# Mutating a nanobody against a Tsukamurella DUF222 protein

A tryptophan, the only one in the target sequence, lies in a helical site among small hydrophobic and charged side chains. The target is a DUF222 domain-containing protein from Tsukamurella, possibly just one domain of it, and the binder is a 118-residue nanobody. All structures and binding effects here are model predictions, not experimental findings.

Target: MEEDGGVGEDRPPDGGVVDLLCSMERQRCRTVFEQYRLAVELLRQRVCERVAAGLPQERWQQGVAAEVGLALRMSQHAAARLLARGVELEKNLPHTRTRLREGDLSPEAIPVIVGGLAHL

Starting nanobody: EVQLVESGGGLVQPGGSLRLSCAASGYTGGYPFMGWYRQAPGKGREFVAAITSGGSTSYADSVKGRFTISRDNSKNTVYLQMNSLRAEDTAVYYCAAIDTFELSTMYWGQGTQVTVSS

In silico complex, binder last:
């Protein structure tokens, strides 16, 4: 007689390499969420500064993608896309944004989900 | 469809005080920038004061020390306390705001008249 036909169960929260992998992935998701949040916060801060300085509208966002790119060690183009996704998450995808923060959605899904909205 | 409604303008003697209010409606995500501009007859619109959602303020040099901007985020309302008013402060005062989701657009109120006269 075969003794173990299969065991599907949750592991204890305080044990195992699998629990540590899950914990590390949740922390990675939270970090990516914070990168989106902080990048967009910087954008808002710079816009407010430039508006108060009397700059014309076309200059309000100038150079912010470069700042984000330097901080995150990515190209200006990649940083501009990250900023756009961050705004979209807050504006149209608050549930998706919450799932990212809580580790219930892979960070790699965000460009796909946001890109899908762009084609609608 | 952000709408801004100013109130509190009027006639006041030199040295007097007024408090302007501006209520924003259509709020769905917040206003990182709320502020006041003014326009005297025959002149361009000029910056007066601004306040961010985090409470950081800025003022035109001509009003520093006399005007105080504040906001109540729960009511989406910005206030301008104007003290030590002078004839040169006479203008239409406009509330302005930027919606958190439309960072390239300034929304404007209809304006409220402030007249400082003996």
């Amino acid at each position: 007689m075969e003794e173990d036909g299969g065991v599907g169960e949750d592991r204890p929260p305080d044990g195992g390499v699998v629990d540590l992998l899950c914990s590390m992935e949740r922390q990675r998701c939270r970090t990516v969420f914070e990168q989106y949040r902080l990048a967009v916060e910087l954008l808002r801060q710079r816009v407010c500064e430039r508006v108060a300085a009397g700059l014309p509208q076309e200059r309000w966002q100038q150079g912010v993608a470069a700042e984000v790119g330097l901080a995150l060690r990515m190209s200006q183009h990649a940083a501009a896309r990250l900023l756009a996704r961050g705004v979209e998450l807050e504006k149209n995808l608050p549930h998706t944004r919450t799932r990212l923060r809580e580790g219930d959605l892979s960070p790699e899904a965000i460009p796909v989900i946001v890109g899908g909205l762009a084609h609608l | 469809e952000v709408q801004l409604v100013e109130s509190g303008g009027g006639l006041v003697q030199p040295g007097g005080s007024l408090r302007l209010s501006c209520a924003a409606s259509g709020y769905t995500g917040g206003y990182p920038f709320m502020g006041w501009y003014r326009q005297a007859p025959g002149k361009g619109r000029e910056f007066v004061a601004a306040i961010t959602s985090g409470g950081s303020t800025s003022y035109a040099d001509s009003v520093k020390g006399r005007f105080t901007i504040s906001r109540d985020n729960s009511k989406n309302t910005v206030y301008l306390q104007m003290n030590s008013l002078r004839a040169e402060d006479t203008a239409v005062y406009y509330c302005a705001a930027i919606d958190t989701f439309e960072l390239s657009t300034m929304y404007w109120g209809q304006g409220t008249q402030v007249t400082v006269s003996s």

Numbering runs sequentially along each chain, with no antibody scheme. At the start, the binder's Phe33 (CDR1), Phe47 (framework) and Thr52 (CDR2) lay against a patch formed by the target's Cys48, Val51 and Ala52. CDR3 supplied the other contacts, reaching from the target's Gln57 and Trp60 past Arg44 to Glu90 and Lys91. Each variant was made from, and compared with, the best design so far, called the parent.

## Thr100→Arg + Ser104→Thr

In CDR3, Thr100 hydrogen-bonded to the target's Arg44, and Ser104 made a backbone hydrogen bond to the target's Gln57. The sequence containing both mutations was predicted to bind more tightly, and it became the parent.

Arg100 packed against Arg44, made a backbone hydrogen bond to it and formed a salt bridge with the target's Glu90, while Thr104 kept the Gln57 bond. The salt bridge plausibly outweighed the closeness of two positive charges, though neither mutation was tested alone.

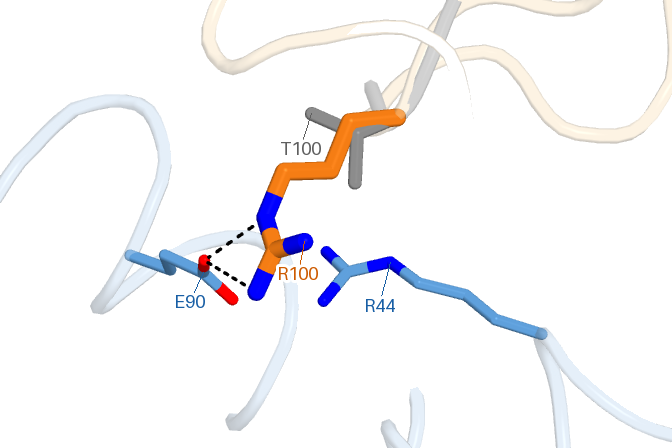
Thr100→Arg beside Arg44 and Glu90, with the old side chain gray, the new one orange and target residues blue. In every panel, a dashed line is a polar contact in that particular model; only those that persist from model to model count as bonds in the text.

## Ser58→Asn + Ile98→Leu

Ser58, in CDR2, only grazed the target's Ala52, while Ile98, in CDR3, packed against the target's Val51 and Trp60. After these mutations the complex was predicted to form about as readily, so the parent stayed.

Asn58 settled onto Ala52, but Leu98 merely brushed the target's Val47, Cys48 and Trp60. Elsewhere, the binder's Phe101, Leu103 and Thr104 gained packing. Small gains may have cancelled a looser fit at 98.

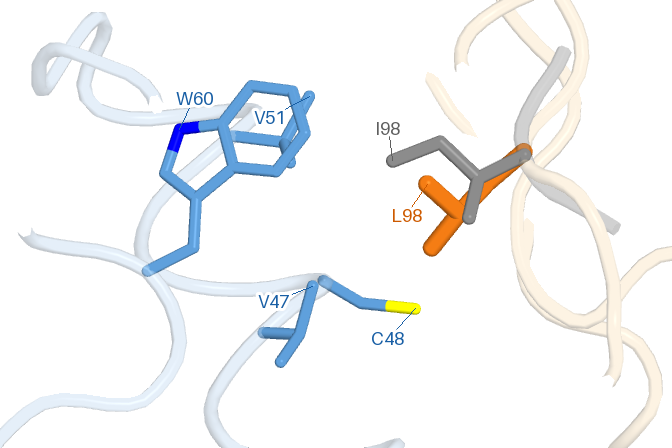
Ile98→Leu with the target's Val47, Cys48, Val51 and Trp60.

## Ser58→Tyr

Ser58, with its glancing contact on the target's Ala52, was next changed alone. With tyrosine there, the binder was expected to bind more tightly, and this variant became the parent.

Tyr58 packed against the target's Glu49 and Ala52. The gain belonged to this one mutation, probably because a broad ring covered helix surface that serine was too short to reach.

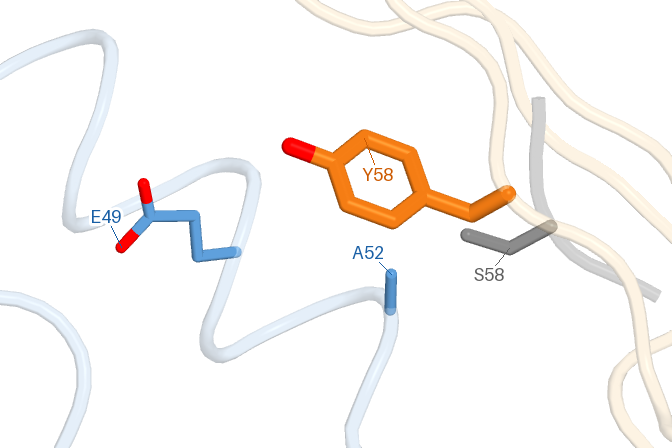
Ser58→Tyr with the target's Glu49 and Ala52.

## Tyr58→Lys + Ile98→Thr

Tyr58 rested on the target's Glu49 and Ala52, and Ile98 on its Val51 and Trp60. Predicted affinity after the two mutations stood far below the parent's.

The model found no reliable binding arrangement. Lysine might have paired with Glu49, but giving up a ring and a hydrophobic side chain together presumably cost too much packing.

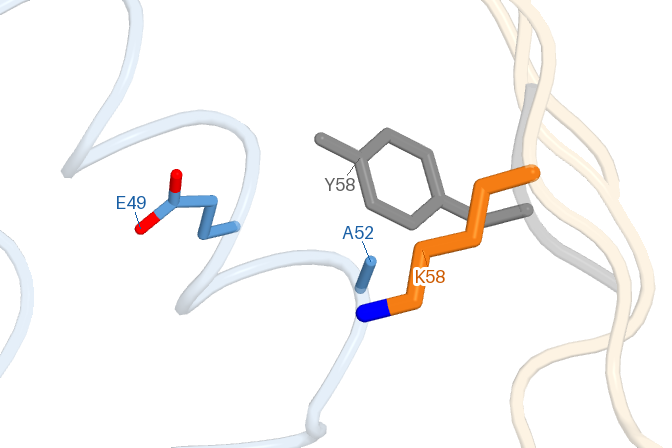
Tyr58→Lys with the target's Glu49 and Ala52.

## Arg100→Gly + Thr105→Ile

Arg100 lay against the target's Arg44 and paired with its Glu90, whereas Thr105, also in CDR3, just brushed the target's Trp60. The sequence carrying this pair was predicted to bind far more loosely.

Gly100 kept only the backbone bond to Arg44, Ile105 grazed the target's Gln57, and the binder's Ile98 came off Trp60. The lost salt bridge and a more flexible loop were likely causes, although Ile105 may have contributed.

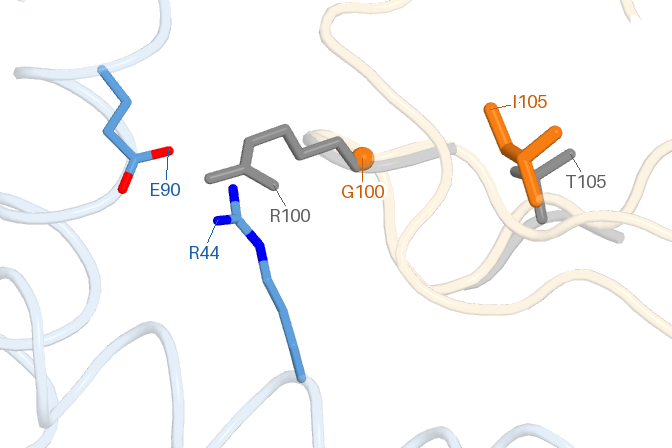
Arg100→Gly + Thr105→Ile with the target's Arg44 and Glu90.

## Phe33→Ile + Tyr58→Arg

Phe33 covered the target's Cys48, Val51 and Ala52, and Tyr58 its Glu49 and Ala52. With both replaced, the modelled complex formed much less readily.

Ile33 touched Val47 and Cys48 of the target, leaving Val51 and Ala52. Arg58 kept tyrosine's partners and added a salt bridge to Glu49. That new charge pair apparently could not make up for removing two rings.

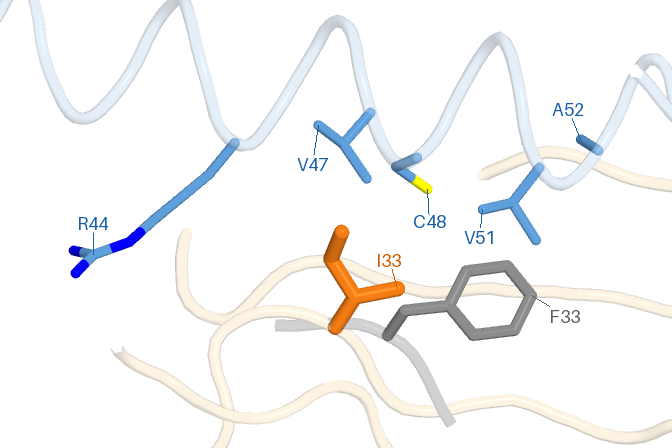
Phe33→Ile with the target's Arg44, Val47, Cys48, Val51 and Ala52.

## Phe101→Leu + Leu103→Ile

In CDR3, Phe101 packed against the target's Glu90 and Lys91, and Leu103 against its Leu43 and Arg44. With these mutations, the binder was expected to bind far less tightly.

Leu101 barely reached Lys91, Ile103 held only Leu43, and the binder's Ile98 lost the target's Trp60. Both replacements were hydrophobic, which suggested that reach and shape mattered here as well as greasiness.

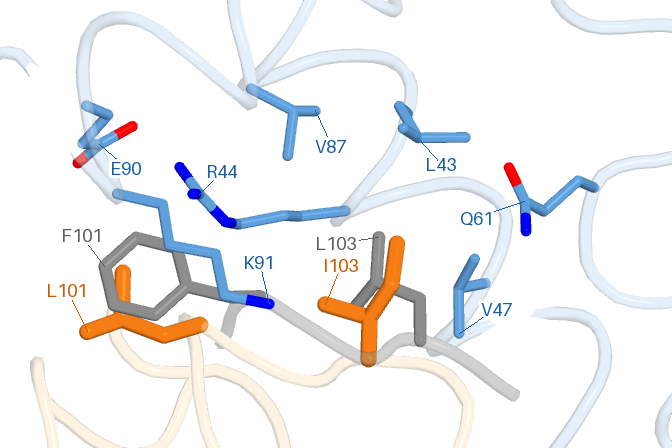
Phe101→Leu + Leu103→Ile with target residues including Leu43, Arg44, Glu90 and Lys91.

## Phe33→Tyr + Leu103→Phe

Phe33 sat on the target's Cys48, Val51 and Ala52, and Leu103 on its Leu43 and Arg44. Computed affinity after these mutations fell below the parent's.

Tyr33 kept the same partners, Phe103 added the target's Val47 and Gln61, and the binder's Phe101 gained the target's Val87. The contacts did not explain the decline, since the binder touched more of the target than before.

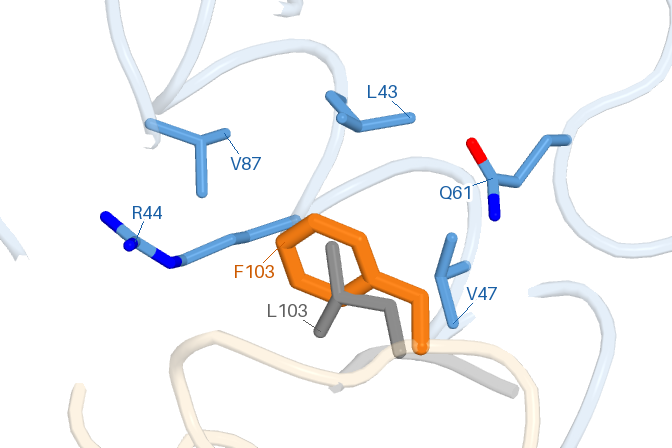
Leu103→Phe with the target's Leu43, Arg44, Val47, Gln61 and Val87.

## Phe33→Trp + Leu103→Phe

The same two residues, Phe33 on the target's Cys48 patch and Leu103 on its Leu43 and Arg44, were both enlarged. This sequence was predicted to bind much more loosely.

It could not be placed confidently on the target. It differed from the previous variant only at 33, so the bulkier tryptophan seemed harder to accommodate than tyrosine, at least alongside Phe103.

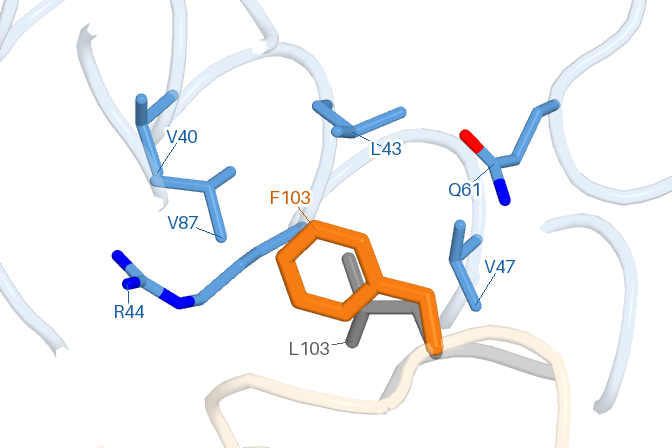
Leu103→Phe with target residues including Leu43, Arg44, Val47 and Gln61.

## Arg100→Tyr + Phe101→Asn

Arg100 bridged the target's Arg44 and Glu90, and neighbouring Phe101 leaned on its Glu90 and Lys91. Once both were mutated, the complex was predicted to form far less readily.

No dependable pose emerged. Losing the positive charge at 100 and the ring at 101 probably left the loop with little grip around Glu90.

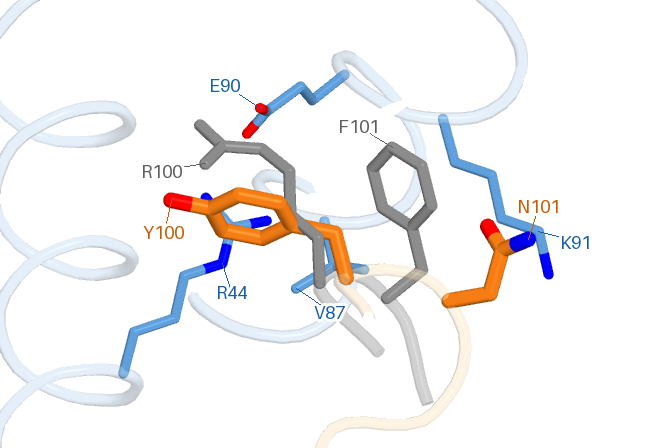
Arg100→Tyr + Phe101→Asn laid onto the parent's pose, with the target's Arg44, Val87, Glu90 and Lys91.

## Tyr58→Glu + Arg100→Ser

Tyr58 packed on the target's Glu49 and Ala52, while Arg100 engaged its Arg44 and Glu90. With these two mutations, the binder was expected to bind much less tightly.

Glu58 made no lasting contact, perhaps repelled by Glu49. Ser100 stayed on Arg44 but did not reach Glu90. A new hydrogen bond from the binder's Tyr27 to the backbone of the target's Lys91 evidently did not compensate.

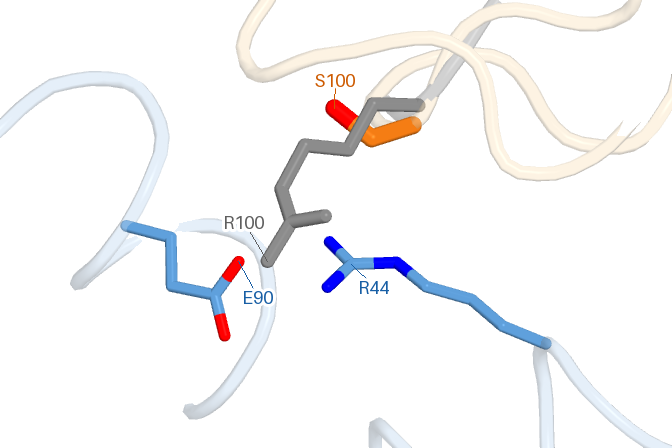
Arg100→Ser with the target's Arg44 and Glu90.

## Arg100→Tyr + Phe101→Trp

Here Arg100, on the target's Arg44 and Glu90, and Phe101, on its Glu90 and Lys91, gave way to large aromatics. Modelled affinity stood below that of the parent.

Tyr100 packed against and hydrogen-bonded to both Arg44 and Glu90, Trp101 kept phenylalanine's partners, and the binder's Glu102 gained a backbone bond to the target's Gln61. The loss was milder than with Tyr100 and Asn101, which argued for a ring at 101. The remaining deficit could reflect the missing salt bridge or tryptophan's bulk.

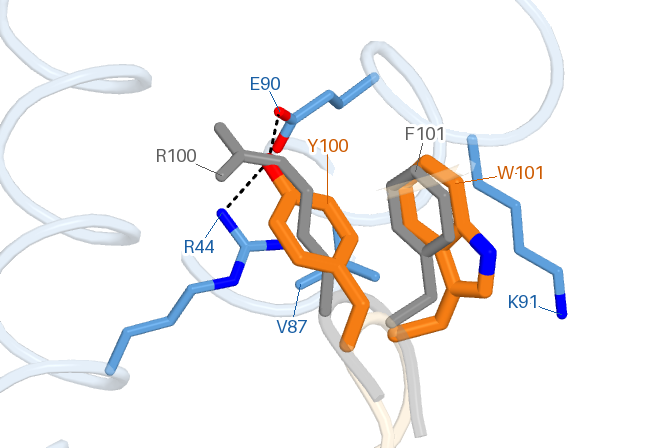
Arg100→Tyr + Phe101→Trp with the target's Arg44, Val87, Glu90 and Lys91.

## Phe33→Lys + Tyr58→Asn

Phe33 and Tyr58 together covered the target's helix from Cys48 to Ala52. The sequence containing lysine and asparagine in their place was predicted to bind far more loosely.

The model settled on no convincing complex. Asn58 had appeared earlier without net harm, so a charge on this nonpolar patch was the stronger suspect, though the benefit of Tyr58 was also gone.

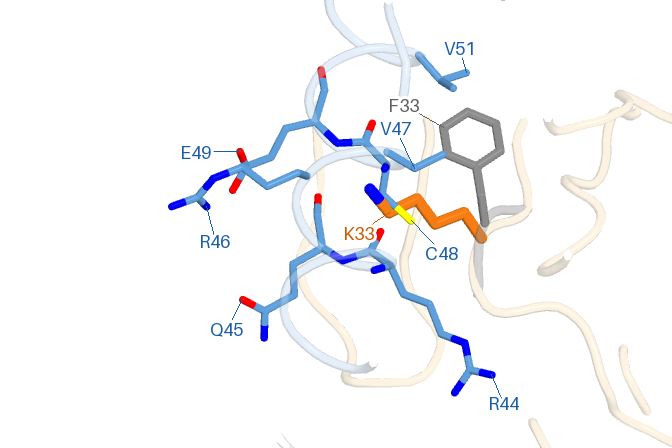
Phe33→Lys laid onto the parent's pose, with target residues including Val47, Cys48, Glu49 and Val51.

## Phe33→Leu + Phe101→Arg

Phe33 lay on the target's Cys48, Val51 and Ala52, and Phe101 on its Glu90 and Lys91. After both changes, the complex was expected to form much less readily.

Its geometry was too uncertain to assign contacts. Leucine may have covered too little of the patch, and arginine, although near Glu90, would also have faced the positive Lys91.

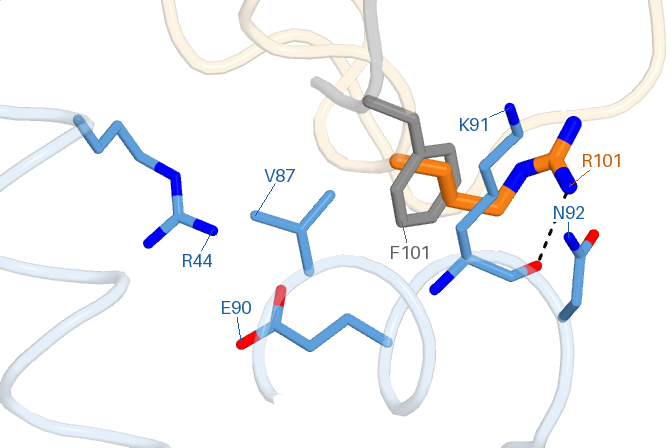
Phe101→Arg with the target's Arg44, Val87, Glu90, Lys91 and Asn92.

## Phe33→Tyr

This variant added only a hydroxyl to the ring resting on the target's Cys48, Val51 and Ala52. With Tyr33, the binder was expected to bind about as tightly, and the parent was kept.

The contacts were unchanged, so the ring apparently did the work. This also pointed to Leu103→Phe as the likely cost in the earlier Phe33→Tyr + Leu103→Phe variant.

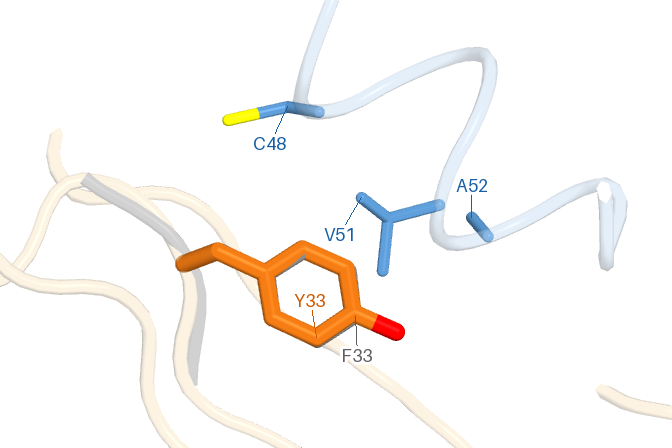
Phe33→Tyr with the target's Cys48, Val51 and Ala52.

## Phe33→Trp + Thr104→Asn

Phe33 packed on the target's Cys48, Val51 and Ala52, while Thr104 in this parent only skimmed its Gln57, Trp60 and Gln61. Predicted affinity after the pair dropped below the parent's.

Trp33 lost Ala52, whereas Asn104 made a backbone hydrogen bond to Gln57 and another hydrogen bond to Gln61. A poorer fit of tryptophan would agree with the earlier Trp33 variant, but Asn104 could not be cleared.

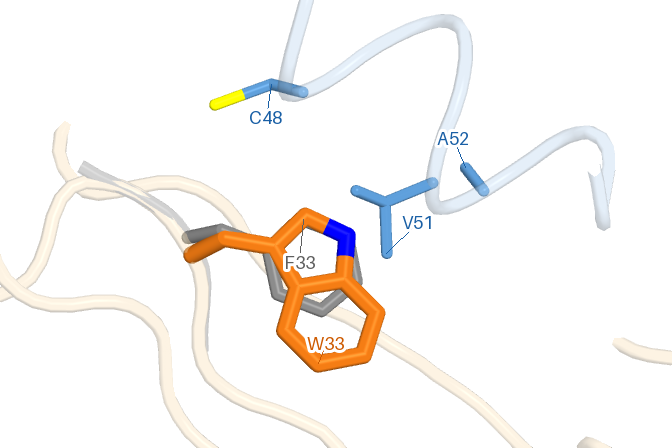
Phe33→Trp with the target's Cys48, Val51 and Ala52.

## Gly29→Tyr + Thr104→Ser

Gly29, in CDR1, had no stable contact, and Thr104 lightly touched the target's Gln57, Trp60 and Gln61. The sequence containing these mutations was predicted to bind more tightly and became the parent.

Tyr29 just reached the target's Lys91. Ser104, the starting residue restored, packed against Gln57 and made a backbone bond to it, and the binder's Phe101 gained the target's Val87. Serine may have let CDR3 sit closer, or tyrosine may have steadied CDR1; the credit could not be divided.

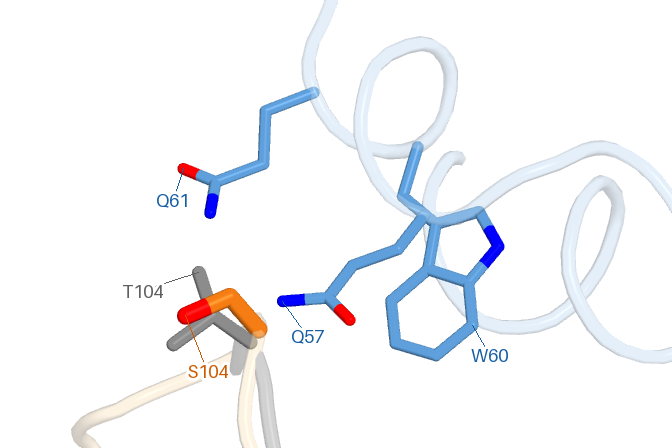
Thr104→Ser with the target's Gln57, Trp60 and Gln61.

## Pro32→Asn + Phe101→Ser

Pro32, in CDR1, packed on the target's Arg44, and Phe101 now spanned its Val87, Glu90 and Lys91. With both mutated, the modelled complex formed far less readily.

Asn32 stayed on Arg44, but Ser101 retained only Lys91. The binder's Tyr29, Tyr58 and Met106 gained packing, while Phe33 slipped off the target's Ala52 and Ser104 stopped packing on its Gln57. The missing ring was a likely cause, though losing proline's rigidity may also have mattered.

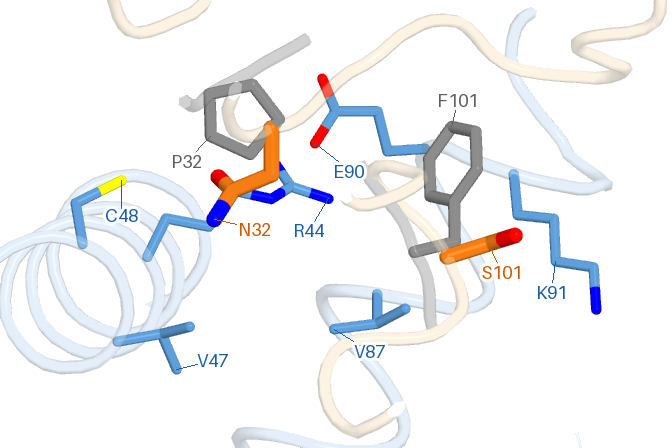
Pro32→Asn + Phe101→Ser with target residues including Arg44, Val87, Glu90 and Lys91.

## Arg100→Leu + Phe101→Ser

Arg100 held the target's Arg44 and Glu90, and Phe101 its Val87, Glu90 and Lys91. With leucine and serine there, the binder was expected to bind far less tightly.

No trustworthy pose was found. As with Tyr100 and Asn101, removing both the charge and the ring probably released this end of the interface.

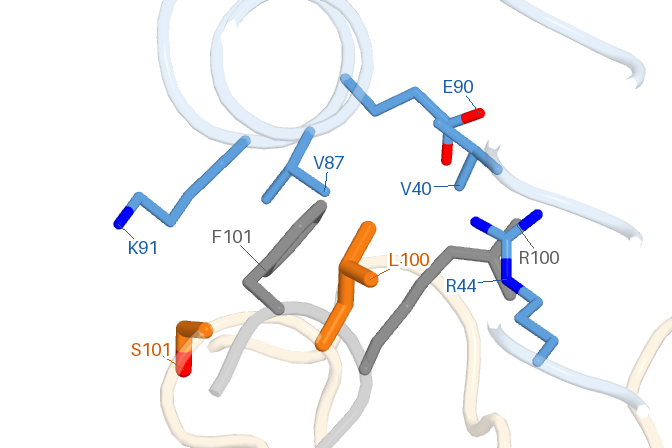
Arg100→Leu + Phe101→Ser with the target's Val40, Arg44, Val87, Glu90 and Lys91.

## The best design and what the target wants

The best design came from the Gly29→Tyr + Thr104→Ser variant and differed from the start by Gly29→Tyr + Ser58→Tyr + Thr100→Arg. Its predicted binding was far better than the start's, and its interface was modelled with confidence.

Final nanobody: EVQLVESGGGLVQPGGSLRLSCAASGYTYGYPFMGWYRQAPGKGREFVAAITSGGSTYYADSVKGRFTISRDNSKNTVYLQMNSLRAEDTAVYYCAAIDRFELSTMYWGQGTQVTVSS

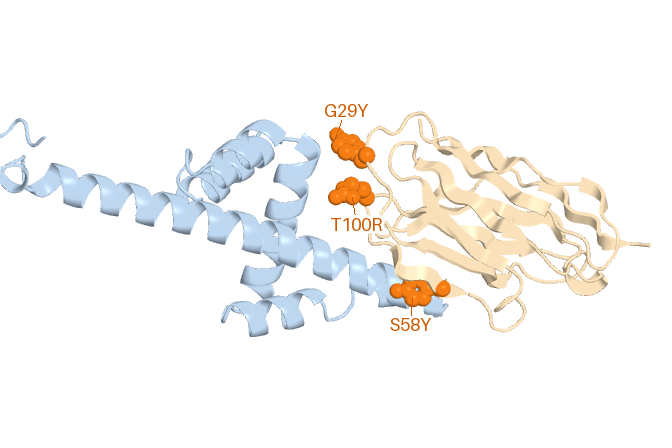
The whole final complex, with the target pale blue, the binder pale orange and side chains that differ from the start as orange spheres.

On the target's Cys48, Val51 and Ala52, the predictions favored a six-membered ring at binder position 33, either phenylalanine or tyrosine, flanked by the untested Phe47 and Thr52. They also favored tyrosine at 58, the only gain traced to a single mutation, whose firm contact in the final model was with the target's Ala52.

In CDR3, they favored arginine at 100, lying along the target's Arg44 and pairing with its Glu90, and phenylalanine at 101 across its Val87, Glu90 and Lys91. The best design also kept Ile98 on the target's Val51 and Trp60, Leu103 on its Leu43, Arg44 and Val47, and a small Ser104 at its Gln57. The case for Tyr29 remained unproven.

The predictions disfavored variants that traded the rings at 33, 58 or 101 for aliphatic or charged side chains, put a small polar residue at 101, brought in tryptophan at 33 or 101, removed Arg100 or reshaped Leu103. Most of that evidence came from paired mutations, so individual blame is tentative. Extra contacts or a new salt bridge were not enough when the existing packing was disturbed.